# Editing a minibinder against an SgcJ/EcaC family oxidoreductase

Target, an SgcJ/EcaC family oxidoreductase from an Actinomycetes bacterium (possibly a single domain): MVSPEQVQHVVDAYVAGTNAEERAAVLALFRPDAVWHDPVGQPPHVGHEGIGAFWDQVHALAERIELVPGDVIVAGNEAAMVFKIHTVVGGTSMEMDAVEIFEIGDDGRIVTLKAYWDMSRARTRPERG

Starting binder, 63 residues: MKEIIKELKDLQAELPLTGREWKALQRAINIAEKGYKEYGDDNVPASYMPGLWIVLPIFRQKQ

This is the structural model for those sequences.
Amino acid sequence: MVSPEQVQHVVDAYVAGTNAEERAAVLALFRPDAVWHDPVGQPPHVGHEGIGAFWDQVHALAERIELVPGDVIVAGNEAAMVFKIHTVVGGTSMEMDAVEIFEIGDDGRIVTLKAYWDMSRARTRPERG
Amino acid sequence: MKEIIKELKDLQAELPLTGREWKALQRAINIAEKGYKEYGDDNVPASYMPGLWIVLPIFRQKQ
Repeated sequence: MVSPEQVQHVVDAYVAGTNAEERAAVLALFRPDAVWHDPVGQPPHVGHEGIGAFWDQVHALAERIELVPGDVIVAGNEAAMVFKIHTVVGGTSMEMDAVEIFEIGDDGRIVTLKAYWDMSRARTRPERG
Repeated sequence: MKEIIKELKDLQAELPLTGREWKALQRAINIAEKGYKEYGDDNVPASYMPGLWIVLPIFRQKQ
């Protein structure tokens, strides 16, 4: 059975790997058949193939992506993370509040990841020189 | 998908963009066109859609 410490570790590794742009390390956190809903309400990214494609296209479009974690609440084999997303696209900085829900399997890997965010709430401003 | 590509192209042509902004829109257009070419208008996987979720809203706000 996965421990709360292992669930927390996966969340921490996801944040660290994303911020360091470590594609392989982040992909390895997911089961090969994992499902990533990002955002919830759109067709999901399925398996390492779908998740890797999503990673590649987001990182090709964005000049910078940073996840800034706030509260992380672990319950059983799941965690909810409240966080901010900072991105730079075309020199424009954007900040957005988001929540992600992680479901961790008995092997300590992500079975399901659900990202809740709404672009209409994004705050944008020109990048300063 | 066709409508989305048209909107991205319209924004790229109509807005007073820096070169950096123009290139960001062009990357989004390229990704969307690749998805459309491979899957058709209604079946494009979400992995080809980050232009919609990241790039399009930024540039809609510049109109």

The site on the target includes a helical stretch carrying Ala53, Phe54, Gln57 and Leu61, and a loop running from Asp38 to His45. Strands contribute Glu63, Thr87, Val89, Thr92, Met94, Arg123 and Thr124, with Trp117 and Met119 also part of the surface.

None of these binders has been made or tested, and all structures and binding effects are computed. Each variant is built on the current lead and compared with it. The first lead is the starting binder, which has no reliable modelled position on the target.

## Val55→Glu

With Val55→Glu, the binder is predicted to bind more loosely than the current lead. The edit puts a negative charge in place of a small hydrophobic side chain in the binder's third helix. Neither version docks convincingly, so contacts cannot explain the loss, though a carboxylate would be costly to bury if this position faces the target. Val55 stays.

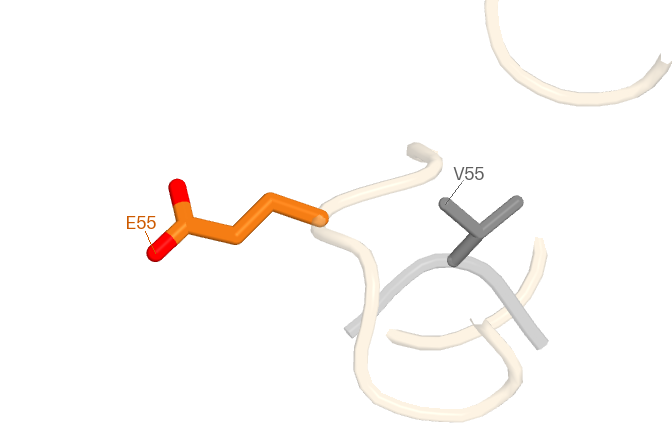
Val55→Glu, with the old binder laid onto the new pose and no target residue close enough to draw; close-ups show the old side chain in gray, the new one in orange and target residues in blue. Each close-up shows one of several predicted models, with close polar atoms joined by dashes; the discussion ignores those that don't recur across predictions.

## Gln61→Asn

The modelled interaction of the Gln61→Asn variant keeps about the strength of the current lead. The edit shortens an amide side chain near the end of the third helix by one carbon. Asn61 only grazes the target's Thr124, which seems too little to matter, and the edit is not kept.

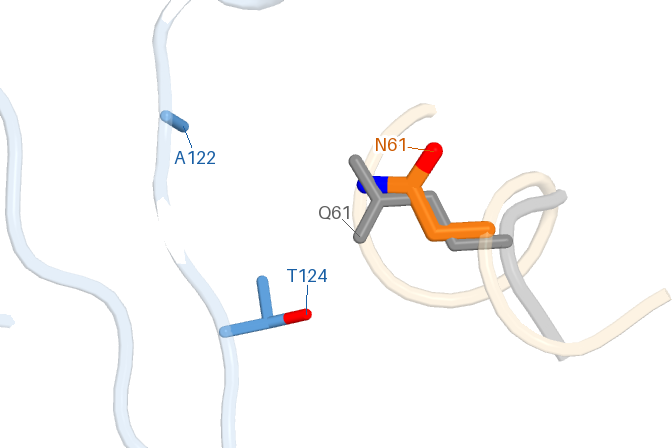
Gln61→Asn, with target residues Ala122 and Thr124.

## Ala46→Met

As far as predicted binding goes, Ala46→Met is neutral. Methionine brings a long, flexible hydrophobic side chain to the early part of the third helix, but the binder's placement remains uncertain and no contact can be assigned. The lead is unchanged.

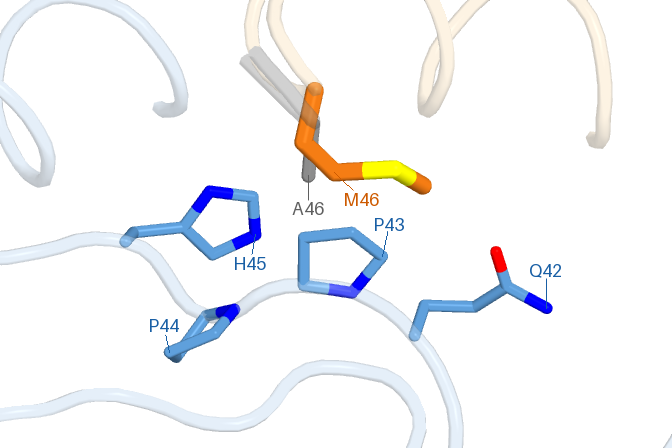
Ala46→Met, with target residues Gln42, Pro43, Pro44 and His45.

## Arg27→Leu

The Arg27→Leu binder is expected to be roughly on par with the current lead. This edit removes a positive charge from the second helix, and the new leucine rests against the target's Leu61. Two leucines are a reasonable hydrophobic match, but the contact brings no clear gain over the poorly placed starting binder. Arg27 stays.

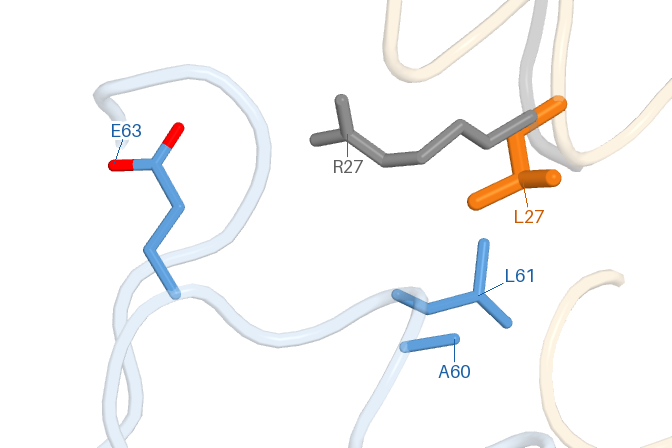
Arg27→Leu, with target residues Ala60, Leu61 and Glu63.

## Ser47→Asn

The Ser47→Asn variant holds its computed interaction at about the current lead's strength. A small hydroxyl in the third helix gives way to a larger amide, and the binder still finds no dependable pose. The result says little about what this position prefers, and the edit is dropped.

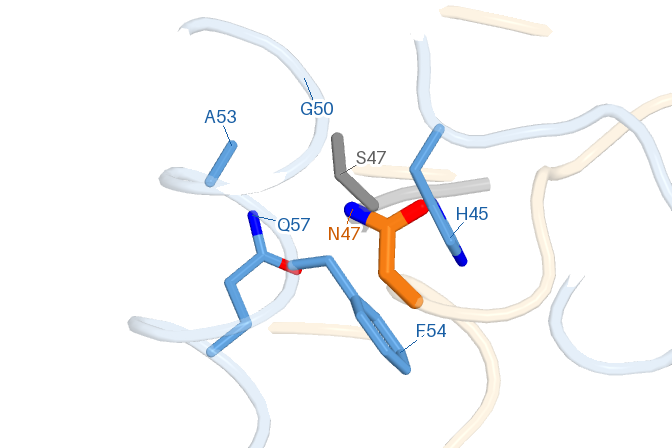
Ser47→Asn, with target residues His45, Gly50, Ala53, Phe54 and Gln57.

## Tyr48→Thr

For binding to the target, Tyr48→Thr is predicted to make little difference. It trades an aromatic ring in the third helix for a short, branched side chain. Docking is uncertain both before and after, so this does not show that the ring is dispensable in a well-seated binder. The starting sequence remains the lead.

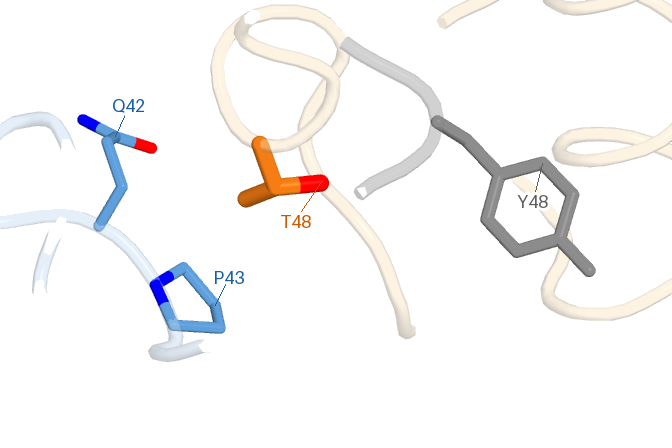
Tyr48→Thr, with the old binder laid onto the new pose and target residues Gln42 and Pro43 drawn.

## Arg20→Gln + Ile31→Gln

With Arg20→Gln + Ile31→Gln, the model predicts a tighter binder than the current lead. Both edits lie in the second helix, and the binder now takes a defined position. Gln20 sits against the target's Gly90, while Gln31 lies against the target's Gln57 and Leu61.

Glutamine may suit these partly polar surroundings because it can pack with its methylene groups and hydrogen bond with its uncharged tip. Neither edit is tried alone, so the credit cannot be divided. Both are carried forward in the new lead.

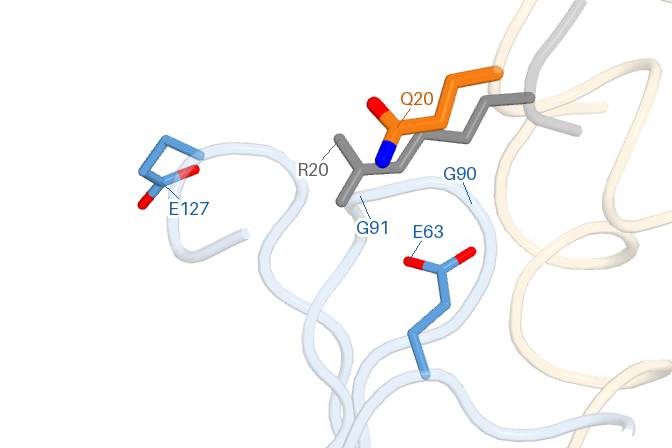
Arg20→Gln, with target residues Glu63, Gly90, Gly91 and Glu127.

## Val55→Ile

The modelled interaction of the Val55→Ile variant loses a great deal of strength against the current lead. In the lead, Val55 nestles against the target's Leu61 and Val89. With isoleucine, just one carbon larger, the binder no longer docks reliably.

Together with the glutamate result, this suggests a snug hydrophobic spot that accepts neither charge nor extra bulk. Val55 is retained.

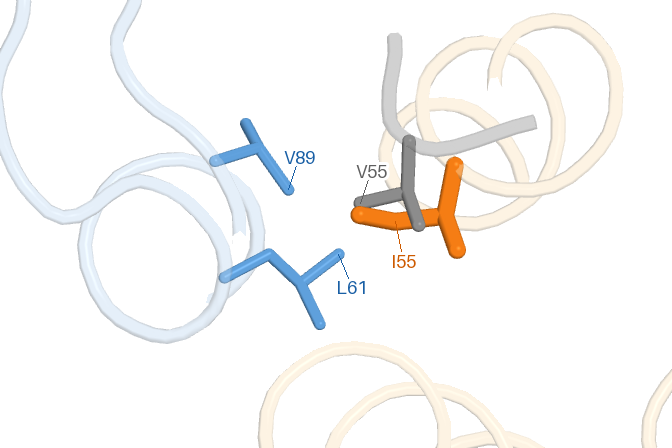
Val55→Ile, with target residues Leu61 and Val89.

## Arg27→Val

Where predicted binding is concerned, Arg27→Val is detrimental. Arg27 in the current lead forms a salt bridge with the target's Glu63. Valine has neither the charge nor the reach for this, and the variant's pose becomes uncertain.

Leucine was tolerated here earlier, but in a binder with no established salt bridge to lose. The value of the arginine probably depends on the rest of the binder being seated. The edit is discarded.

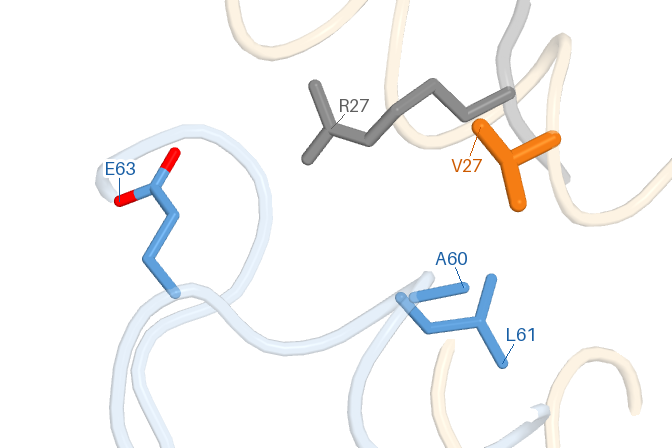
Arg27→Val, with target residues Ala60, Leu61 and Glu63.

## Gln61→Ser

The Gln61→Ser binder is predicted to be about level with the current lead. Gln61 hydrogen bonds to the target's Thr124, whereas the shorter serine only brushes it. Elsewhere, the binder's Glu21 loses contact with the target's Gly90. Neither interaction appears essential, but the edit gains nothing and Gln61 stays.

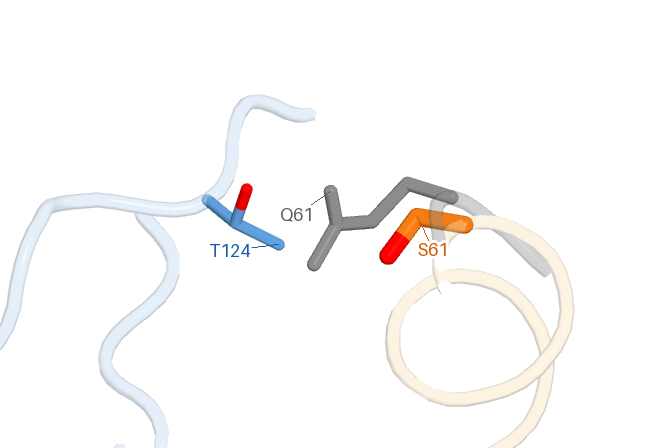
Gln61→Ser, with target residue Thr124.

## Arg27→Val + Ile58→His

The computed interaction of the Arg27→Val + Ile58→His variant falls far below the strength of the current lead. In the lead, Arg27 pairs with the target's Glu63, and Ile58 in the third helix packs against the target's Val89, Thr92 and Met94. The variant has no trustworthy pose.

Arg27→Val alone causes a smaller loss, so His58 probably adds damage of its own, although it is not tried separately. A polar ring would be a poor substitute for isoleucine on this largely hydrophobic patch. Neither edit is kept.

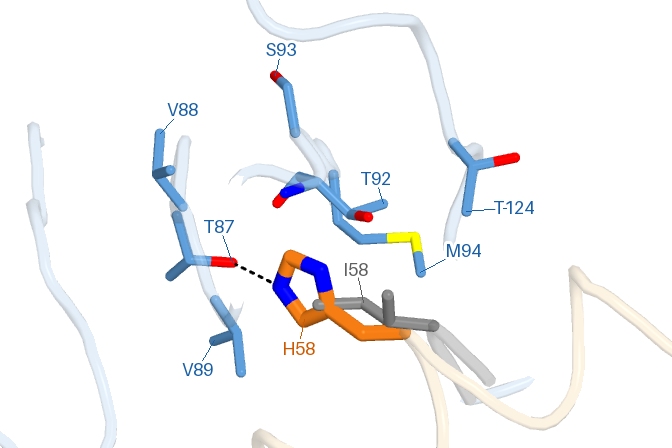
Ile58→His, with target residues Thr87, Val88, Val89, Thr92, Ser93, Met94 and Thr124.

## Gln61→Val

In terms of predicted binding, Gln61→Val is strongly detrimental. The current lead's hydrogen bond from Gln61 to the target's Thr124 disappears, along with any reliable docking.

Losing that bond is unlikely to be the whole reason, since serine gives it up at little cost. Both tolerated replacements, asparagine and serine, are polar. Valine is hydrophobic and branches close to the backbone, which may suit this end of the helix poorly. The lead is unchanged.

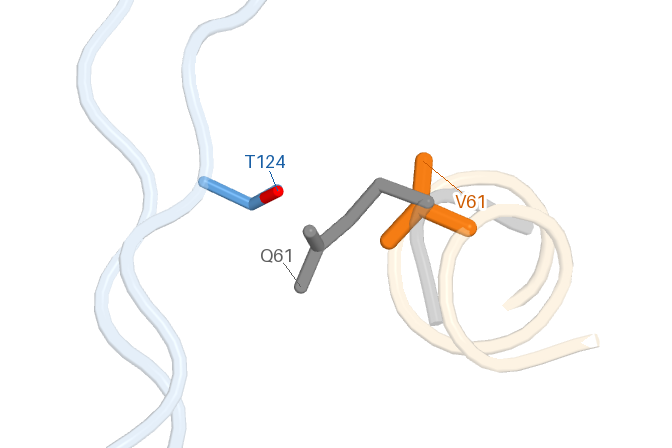
Gln61→Val, with target residue Thr124.

## Ala46→Pro

With Ala46→Pro, the binder is expected to be much tighter than the current lead. Ala46 touches only the target's Pro43, while proline packs against both Pro43 and Pro44.

The compact ring seems to fit this proline-rich loop. Proline is also often well accommodated in the first turn of a helix, where it may stiffen the backbone. The flexible methionine gave no gain here, though it was tried in the starting binder. Pro46 is carried forward in the new lead.

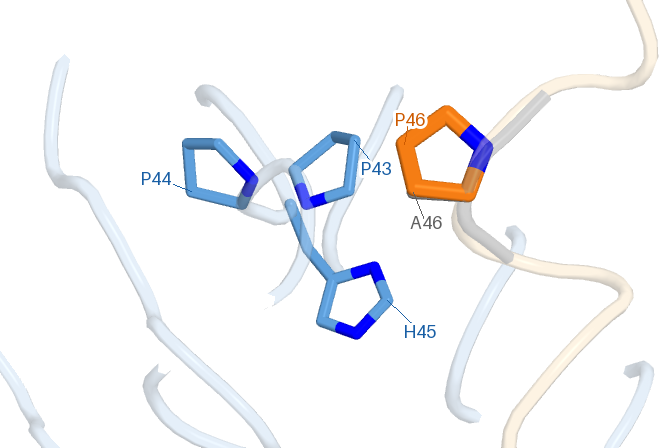
Ala46→Pro, with target residues Pro43, Pro44 and His45.

## Arg27→His

The predicted interaction of the Arg27→His variant is far weaker than that of the current lead. Arg27 now makes both the salt bridge to the target's Glu63 and a hydrogen bond to the backbone of the target's Ala60. With histidine, the binder has no settled position.

Histidine is shorter and mostly uncharged at neutral pH. As with valine, the likely problem is that the seated binder needs a long, positive side chain here. Arg27 stays.

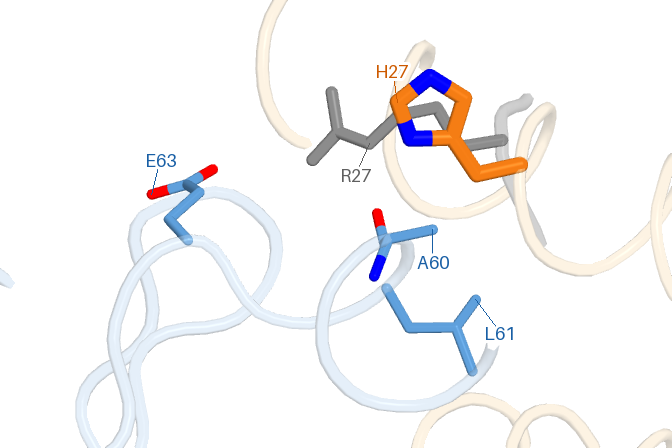
Arg27→His, with target residues Ala60, Leu61 and Glu63.

## Ala24→Val

As far as modelled binding goes, Ala24→Val is highly detrimental. Ala24, in the second helix, lies against the target's Val89 in the current lead, and the valine variant cannot be placed with confidence. Two extra methyl groups may crowd a close approach, and valine also favors helices less than alanine does. The edit is dropped.

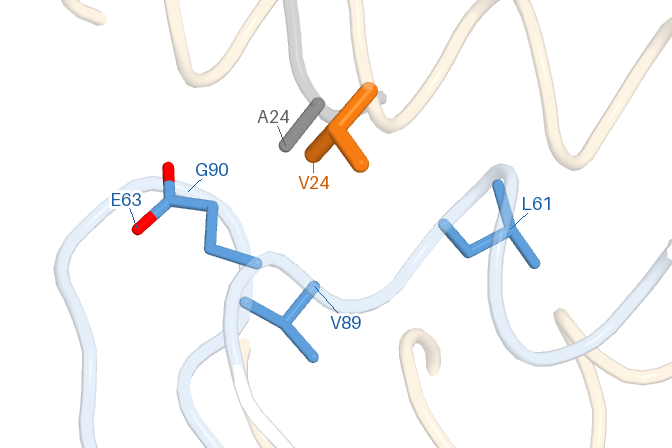
Ala24→Val, with target residues Leu61, Glu63, Val89 and Gly90.

## Pro57→Phe

The Pro57→Phe binder is predicted to be tighter than the current lead. Pro57, in the third helix, contacts only the target's Met119. Phenylalanine keeps that contact and also reaches the target's Met94, Ala122, Arg123 and Thr124. Aromatic rings pack well against methionine, and removing a proline from within the helix may also make it more regular.

Some contacts are lost elsewhere: the binder's Arg27 no longer bonds to the Ala60 backbone, its Pro46 leaves Pro44, and its Pro50 leaves His45. The broader packing apparently outweighs these losses, and Phe57 is kept.

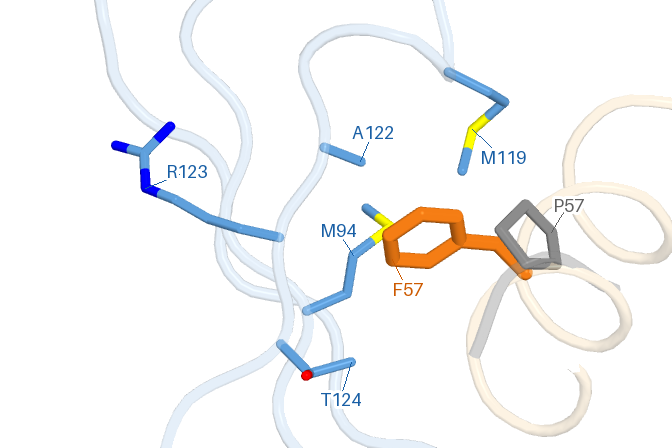
Pro57→Phe, with target residues Met94, Met119, Ala122, Arg123 and Thr124.

## The resulting design

The best design overall carries Arg20→Gln + Ile31→Gln + Ala46→Pro + Pro57→Phe. It is predicted to bind far better than the starting binder, and its interface is modelled with confidence.

Final binder: MKEIIKELKDLQAELPLTGQEWKALQRAINQAEKGYKEYGDDNVPPSYMPGLWIVLFIFRQKQ

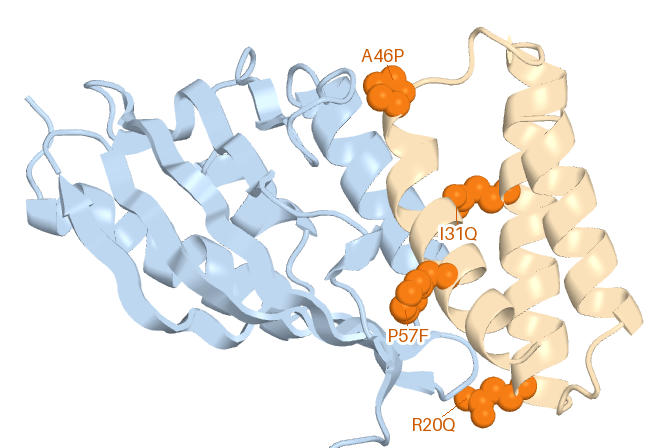
The whole final complex, with the target in pale blue, the binder in pale orange and the side chains that differ from the start as orange spheres.

## What this target wants from a binder

The predictions favor a hydrophobic face on the binder's third helix, with side chains sized to their surroundings. That means valine at 55 against the target's Leu61 and Val89, isoleucine at 58 against Val89, Thr92 and Met94, and a large aromatic at 57 across Met94 and Met119. Proline at 46 suits the target's Pro43 loop. The binder's Pro50, Leu52, Trp53 and Ile54 complete this face, though none was varied.

On the second helix, the predictions favor arginine at 27 for the salt bridge to the target's Glu63, and a small alanine at 24. The glutamines at 20 and 31 are supported as a pair, and in the final model they hydrogen bond to the target's Glu63 and the backbone of its Gln57, respectively. At the far end of the third helix, binder position 61 accepts polar side chains of different lengths.

The edits to avoid, on these predictions, are extra bulk at binder positions 24 and 55, a negative charge at 55, valine at 61, probably histidine at 58, and loss of the arginine at 27 once the binder is seated.